# Designing a minibinder against a DUF2099 family protein

A loop methionine, flanked by glycine and leucine, offers a flexible, nonpolar side chain at this site on a DUF2099 family protein from Methanosarcinaceae. The binder is a helical protein of 87 residues. All structures and binding outcomes here are computed, and none is measured.

Target sequence: MTSEVTVNSAICGFKHKITGQLEGKKIITDIDTDCKKVATLAHMEIPKKETLNIKENYVMDQAKDACCSTCIVPAGVLHVCRMELGMLSKTLAKQSERVSIEFNEE

Starting binder: NLEYELLRRLAEIFAETDAGVLVEMLRLYANDRARFREEWGDVSFEELVNVAEDTYGQGYRREILQKLGPEKVRAAEEIIRRLRELA

Predicted complex (target, then binder):
Amino acid sequence: MTSEVTVNSAICGFKHKITGQLEGKKIITDIDTDCKKVATLAHMEIPKKETLNIKENYVMDQAKDACCSTCIVPAGVLHVCRMELGMLSKTLAKQSERVSIEFNEE
Amino acid sequence: NLEYELLRRLAEIFAETDAGVLVEMLRLYANDRARFREEWGDVSFEELVNVAEDTYGQGYRREILQKLGPEKVRAAEEIIRRLRELA
């Protein structure tokens, strides 16, 4: 089973394609990106038990030394991980299409 | 053990959805602690309840409602509430 998301980082202008597949006790992820910071996370082998909370989280630990403080790529990786683990419904994900941060002007 | 019984009942409800890894996780904790530790390490009961509650809110409430009906939604929510009280 393979899961895929696109992360549209509109402020910095990058699109990132994240794919992932559960293989045993790990989720294997790959990121296709032009961002040099995100590229340091281009291939990860993520222990599944280290995706269950923010505190003990492999993806967040890898991202903390690479990504900007506001980067949404780590969240994209974790959505892929949770879909592979059946802890985020793929049906809901398809129906919703996107998760977003929206800037309100007034 | 009330914790184990509640986990088994919750797993039965989720088993009707595509949350298969969570179902196995719940069943291992309730039935085979040695195998659970091998597969998930030191994940605690409180962390397991967090995972189940988060998963429920990440689309599985809707799936349970659609596939199984409102009675099963109420049952799942009651079980999660009781597990939270025990955690």

Each variant is made from the best design so far and compared with it. Changes are always in the binder.

## 1. Variant E39T/E47Q/Q58G

Binder Glu39 forms a salt bridge with target Lys48, Glu47 hydrogen-bonds to target Asn53, and Gln58 lies against target Leu88 while pairing backbones with Ser89. Carrying these changes, the binder is predicted to bind far more weakly than the starting design. No reliable pose emerges. Losing the salt bridge and loosening the loop with glycine could both contribute.

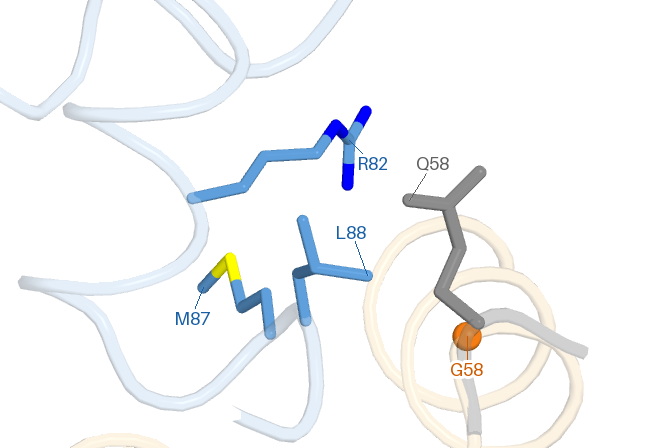
Q58G near target Arg82, Met87 and Leu88, with the old side chain gray, the new one orange and target residues blue. Each close-up shows one of several predicted models, with close polar atoms joined by dashes; a bond that most other predictions lack is treated as absent in the text.

## 2. Variant V51I/T55S/G59N/R62N

Binder Val51 contacts target Leu52 and Met87, and Thr55 shares that methionine. Binder Gly59 and Arg62 graze target Leu92. The predicted consequence is impaired binding. Ile51 keeps its partners, Ser55 scarcely reaches the methionine, and Asn59 hydrogen-bonds to the target backbone at Met87 and Ser89. Those bonds may not repay the loss of binder Gln58's hold on the same loop.

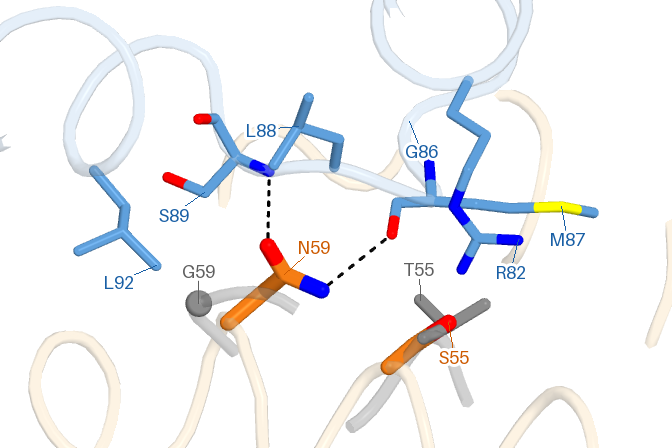
G59N/T55S near target Arg82, Met87, Leu88 and Ser89.

## 3. Variant E39D/Y60K

Binder Glu39 pairs with target Lys48. Binder Tyr60, in helix 5, lies along target Gly86 through Ser89 and hydrogen-bonds to the Gly86 backbone. In the model, the pair seems to hurt binding. The shorter Asp39 loses the salt bridge, and Lys60 finds no lasting contact, plausibly because it lacks a flat ring to cover the loop.

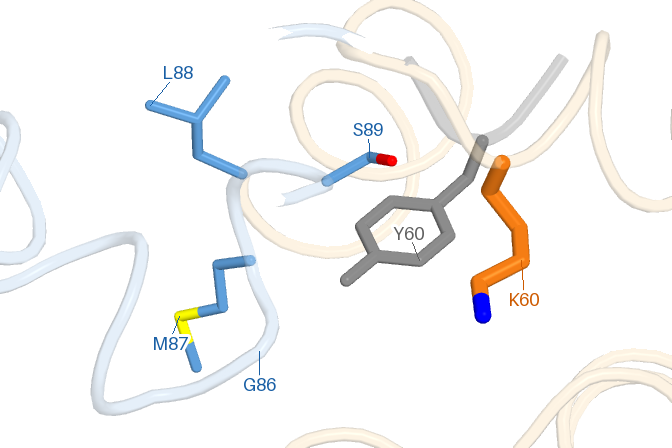
Y60K beside target Gly86 through Ser89.

## 4. Variant E39D/E47F/Y60L

Binder Glu39, Glu47 and Tyr60 meet target Lys48, Asn53 and the Met87 loop, respectively. These changes greatly weaken predicted binding. The binder cannot be placed with confidence, perhaps because several attachment points are altered together.

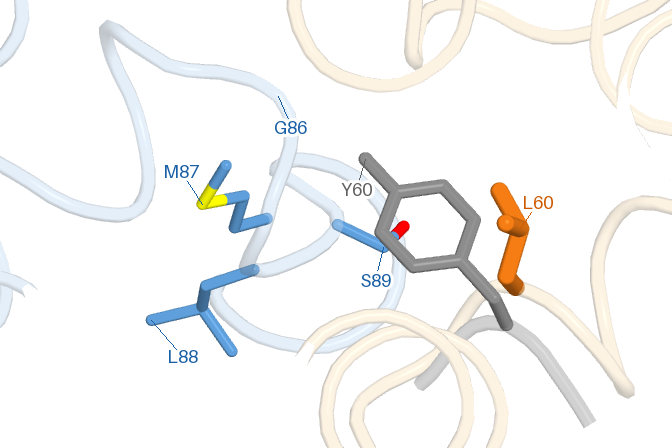
Y60L beside target Gly86 through Ser89.

## 5. Variant D54E/Q58L

Binder Asp54, in helix 4, only brushes target Arg82, while loop residue Gln58 rests on target Leu88. D54E/Q58L is expected to strengthen the complex, and both changes are carried forward. Glu54 forms a salt bridge with target Arg82, and Leu58 keeps the packing and the backbone bond to target Ser89. The charge pair, the more hydrophobic contact or both may explain the gain.

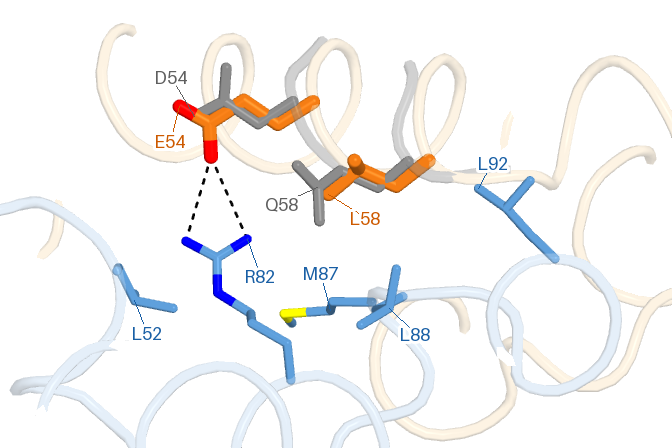
Q58L/D54E near target Arg82, Met87 and Leu88.

## 6. Variant T55F/G59F/Y60T

Binder Thr55 touches target Met87, Gly59 skims target Ser89 and Leu92, and Tyr60 covers the target's methionine loop. Judging by the prediction, this variant probably impairs binding severely. Phe55 reaches target Arg82 and Met87, and Phe59 meets target Leu88, but Thr60 has no steady partner. The pose shifts and the Glu54 salt bridge disappears, suggesting that the new rings disturb the fit without replacing the old one.

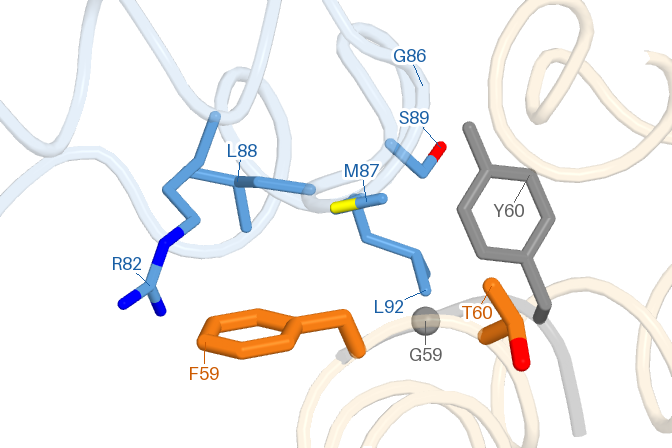
Y60T/G59F near target Gly86 through Ser89 and Leu92.

## 7. Variant E3D/V21P

Binder Glu3 has no regular target contact, and Val21, in helix 2, sits against target Leu85. Carrying E3D/V21P, the binder is predicted to bind about as well as the best design so far, which is retained. Pro21 touches target Gly86 as well as Leu85, so proline appears to be an adequate small, nonpolar substitute.

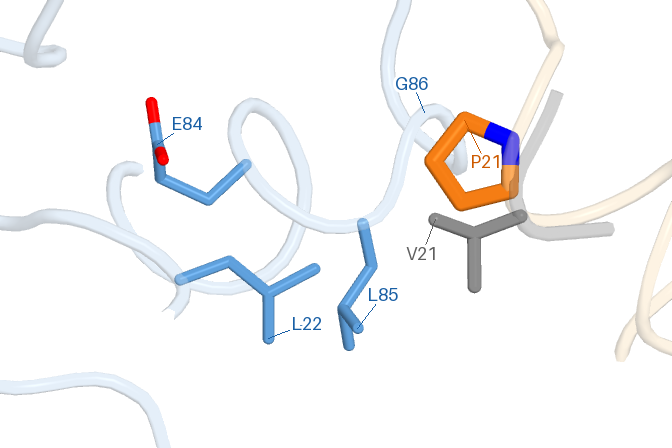
V21P near target Leu22, Leu85 and Gly86.

## 8. Variant V21P/L22F/M25F/N50D

In binder helix 2, Val21 meets target Leu85, Leu22 meets target Met87, and Met25 grazes target Leu52 and Met87. Binder Asn50 has no steady partner. What follows is a large predicted enhancement of binding, and all these changes are carried forward.

Phe22 and Phe25 both settle against target Met87, Pro21 adds target Gly86, and Asp50 stays out of contact. Binder Asp18 and Glu63 gain contacts with target Thr91, as does binder Arg62 with target Leu92. Better enclosure of the methionine is a plausible reason, though no single change is isolated.

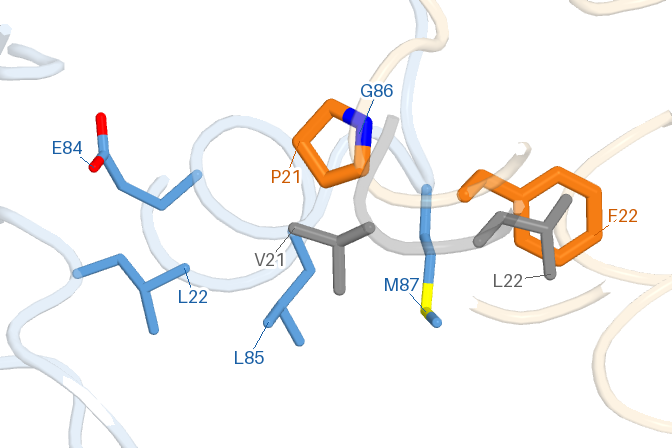
V21P/L22F near target Leu22, Leu85, Gly86 and Met87.

## 9. Variant F25L/Y60F

Binder Phe25 rests on target Met87, and Tyr60 now hydrogen-bonds to the target backbone at Gly86 and Leu88. The pair seems neutral for modelled binding and is not kept. Leu25 hardly reaches the methionine, while Phe60 covers the same loop without those hydrogen bonds. This suggests that the ring at 60 matters more than its hydroxyl, and that the ring at 25 is dispensable.

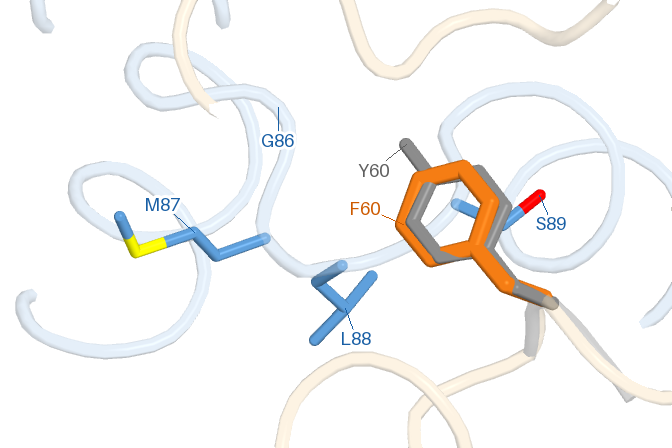
Y60F beside target Gly86 through Ser89.

## 10. Variant R9E/A15G/K67R

Binder Arg9 and Ala15, in helix 1, make no lasting target contact, and Lys67 just brushes target Thr91. These changes leave predicted binding about as it is and are not adopted. None of the new residues engages the target, which probably explains the indifference.

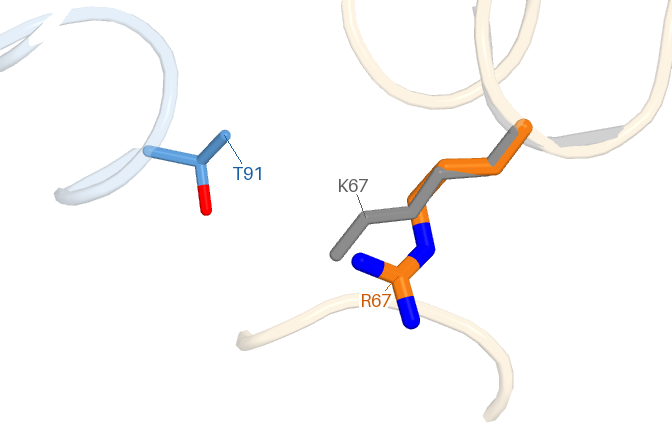
K67R near target Thr91.

## 11. Variant F22V/L58V

Binder Phe22 lies against target Met87, and Leu58 contacts target Leu88 while pairing backbones with Ser89. F22V/L58V is expected to weaken the complex. Val22 still reaches the methionine, but Val58 only grazes target Leu88, and the backbone bond passes to binder Gly59. Binder Pro21 also loses target Leu85. The shorter side chains probably fill this interface less well.

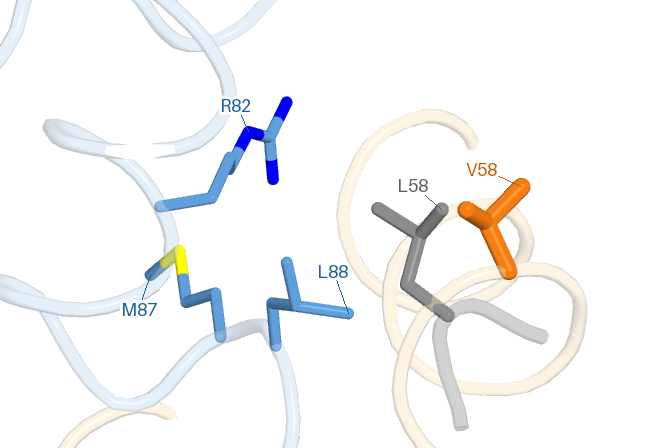
L58V near target Arg82, Met87 and Leu88.

## 12. Variant E46K/G57M/K67E/L86R

Binder Glu46, Gly57 and Leu86 lack steady target contacts, and Lys67 skims target Thr91. The variant probably impairs binding, according to the model. None of the replacements holds the target, yet binder Leu58 loses target Leu88 and Ser89. Replacing the adjacent glycine may distort the binder's loop, although the contacts do not establish the cause.

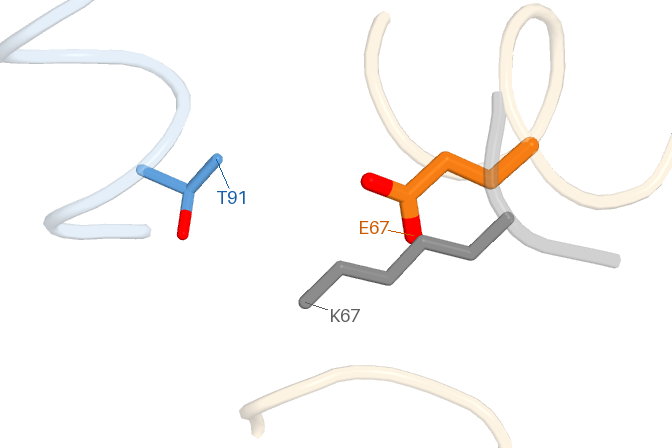
K67E near target Thr91.

## 13. Variant F22T/T55Y

Binder Phe22 and Thr55 both press against target Met87. With F22T/T55Y, the binder is predicted to be far weaker than the best design so far. There is no dependable pose to inspect. Threonine may leave the methionine poorly covered from helix 2, while tyrosine may crowd it from helix 4.

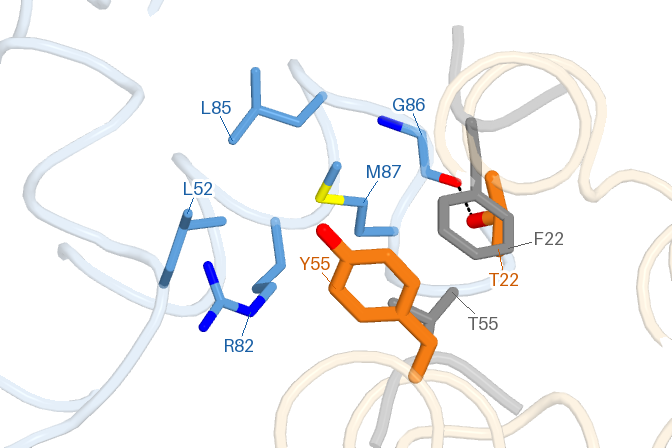
T55Y/F22T near target Leu52, Arg82, Leu85 and Met87.

## 14. Variant F22S/E39W/Q66H

Binder Phe22 contacts target Met87, Glu39 touches target Lys25 and pairs with Lys48, and Gln66 hydrogen-bonds to target Gln95. The computed result is a severe impairment of binding. The arrangement of the complex is uncertain, but giving up both a hydrophobic ring and an acid near two lysines is a likely cost.

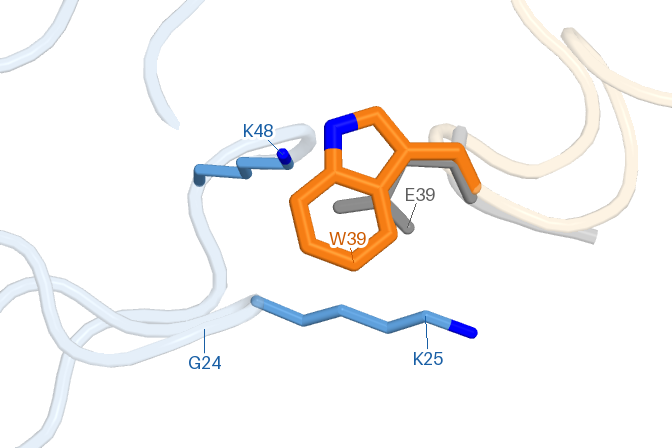
E39W near target Gly24, Lys25 and Lys48.

## 15. Variant F25M/E46K/Y56W

Binder Phe25 sits on target Met87, whereas Glu46 and Tyr56, in helix 4, have no consistent target partner. These changes strengthen predicted binding and are carried forward. The restored Met25 only brushes target Leu52 and Met87, and neither Lys46 nor Trp56 engages the target. Binder Pro21 trades target Gly86 for target Leu22. The contacts do not explain the gain, though altered packing within the binder is a possibility.

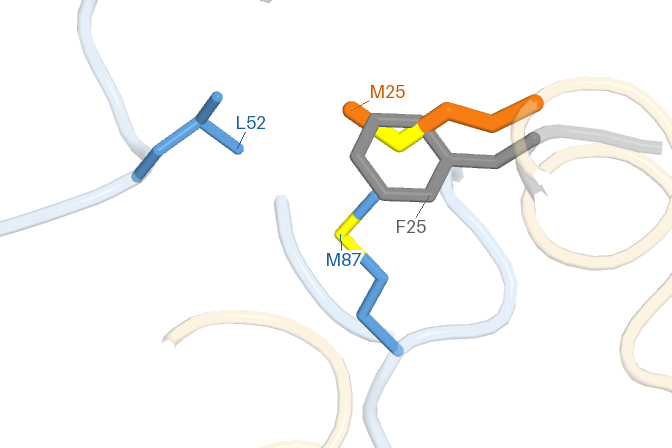
F25M near target Leu52 and Met87.

## 16. Variant A19S/W40M/R62W

Binder Ala19 touches target Gly86, and Arg62 touches target Leu92. Binder Trp40, in helix 3, spans target Lys48, Lys49 and Leu52. The variant is expected to weaken the complex. Ser19 keeps its contact and Trp62 adds target Thr91 and Gln95, but Met40 loses target Leu52, and binder Glu63 and Gln66 lose contacts too. Methionine may cover too little, while Trp62 may displace its neighbours.

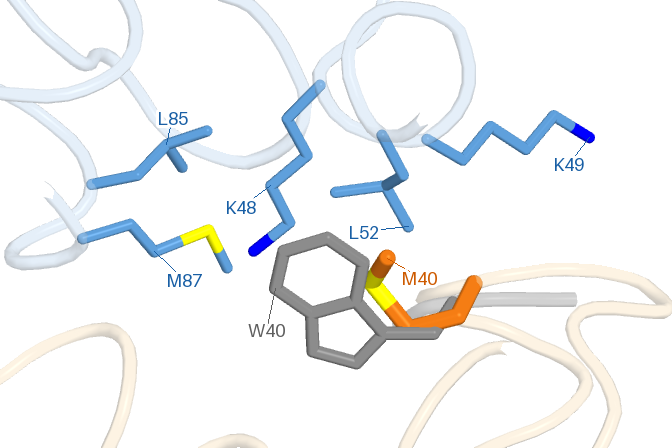
W40M near target Lys48, Lys49 and Leu52.

## 17. Variant W40Y/G59S

Binder Trp40 covers target Lys48, Lys49 and Leu52, and Gly59 lightly meets target Ser89 and Leu92. On the computed evidence, W40Y/G59S probably impairs binding greatly. Tyr40 retains only target Lys48. Ser59 hydrogen-bonds to the backbone of target Ser89, while binder Leu58 loses its own bond there. Both the smaller ring and the disturbed loop pairing could contribute.

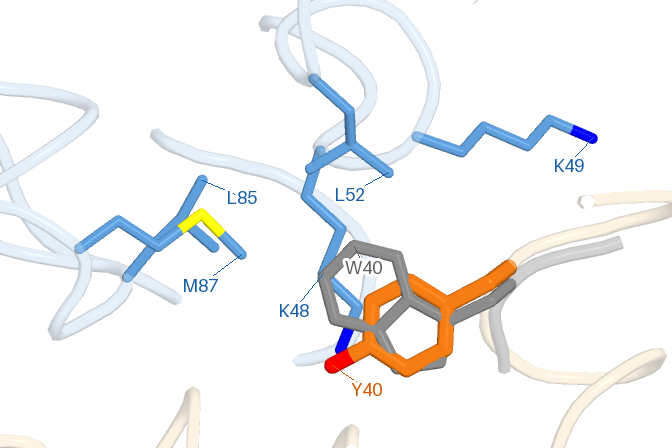
W40Y near target Lys48, Lys49 and Leu52.

## 18. Variant P21L/F22V/Y60M

Binder Pro21 contacts target Leu22 and Leu85. Binder Phe22 rests on target Met87 and pairs backbones with Leu85, while binder Tyr60 lines the methionine loop. Together the changes seem to hurt modelled binding badly. Leu21 and Val22 retain their packing partners, but that backbone bond is gone and Met60 finds no stable contact. Losing both aromatic rings is a likely explanation.

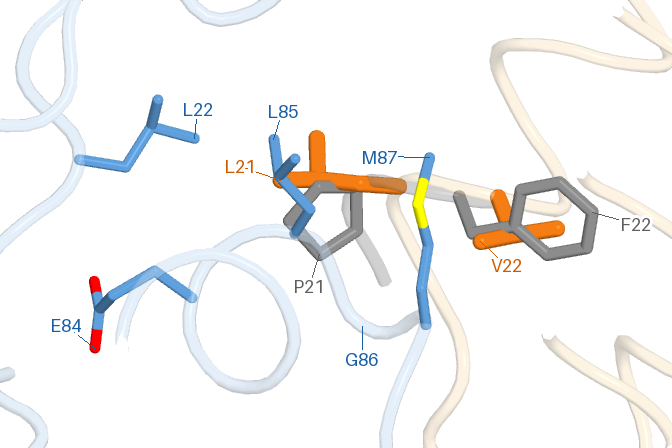
P21L/F22V near target Leu22, Leu85 and Met87.

## 19. Variant V43M/E54D

Binder Val43, in a loop, grazes target Lys49 and Leu52, and Glu54 pairs with target Arg82. These changes leave predicted binding essentially as it is and are not kept. Met43 only skims target Leu52, and Asp54 preserves the salt bridge. Either acid apparently serves in this setting, so the gain in variant 5 need not have come from glutamate's length.

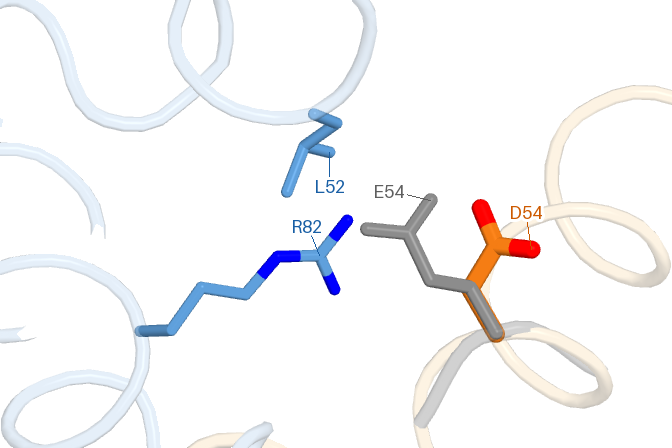
E54D near target Leu52 and Arg82.

## The resulting design

The best design overall is variant 15, which is predicted to bind far better than the start and has a confidently modelled interface. It carries V21P/L22F/E46K/N50D/D54E/Y56W/Q58L, with position 25 back at methionine.

Final binder: NLEYELLRRLAEIFAETDAGPFVEMLRLYANDRARFREEWGDVSFKELVDVAEETWGLGYRREILQKLGPEKVRAAEEIIRRLRELA

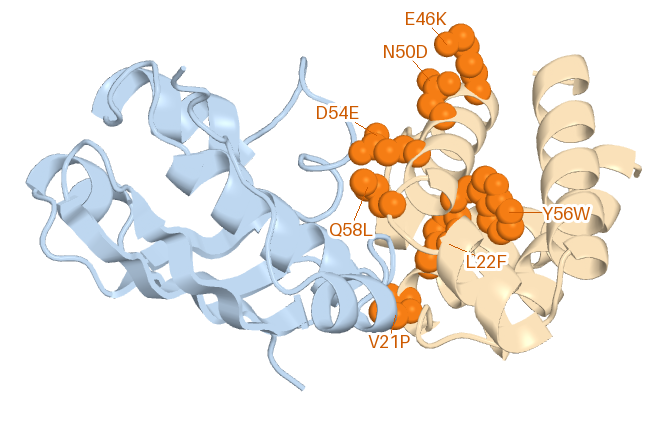
The whole final complex, with the target pale blue, the binder pale orange and side chains that differ from the start as orange spheres.

## What this target wants from a binder

The predictions favor close packing around target Met87 and its loop. On the binder, that means phenylalanine at 22, tyrosine or phenylalanine at 60, and compact Val51 and Thr55. Leucine at 58 suits target Leu88 and pairs backbones with target Ser89, while a small nonpolar residue at 21 meets target Leu85.

Around this core, they favor a broad tryptophan at 40 across target Lys48, Lys49 and Leu52, glutamate at 39 for target Lys48, and either acid at 54 for target Arg82.

They argue against nonaromatic residues at 60, smaller ones at 22 or 40, bulky rings at 55, and replacing binder Gly57 or Gly59. Because every variant combines changes, these preferences for individual positions remain inferences.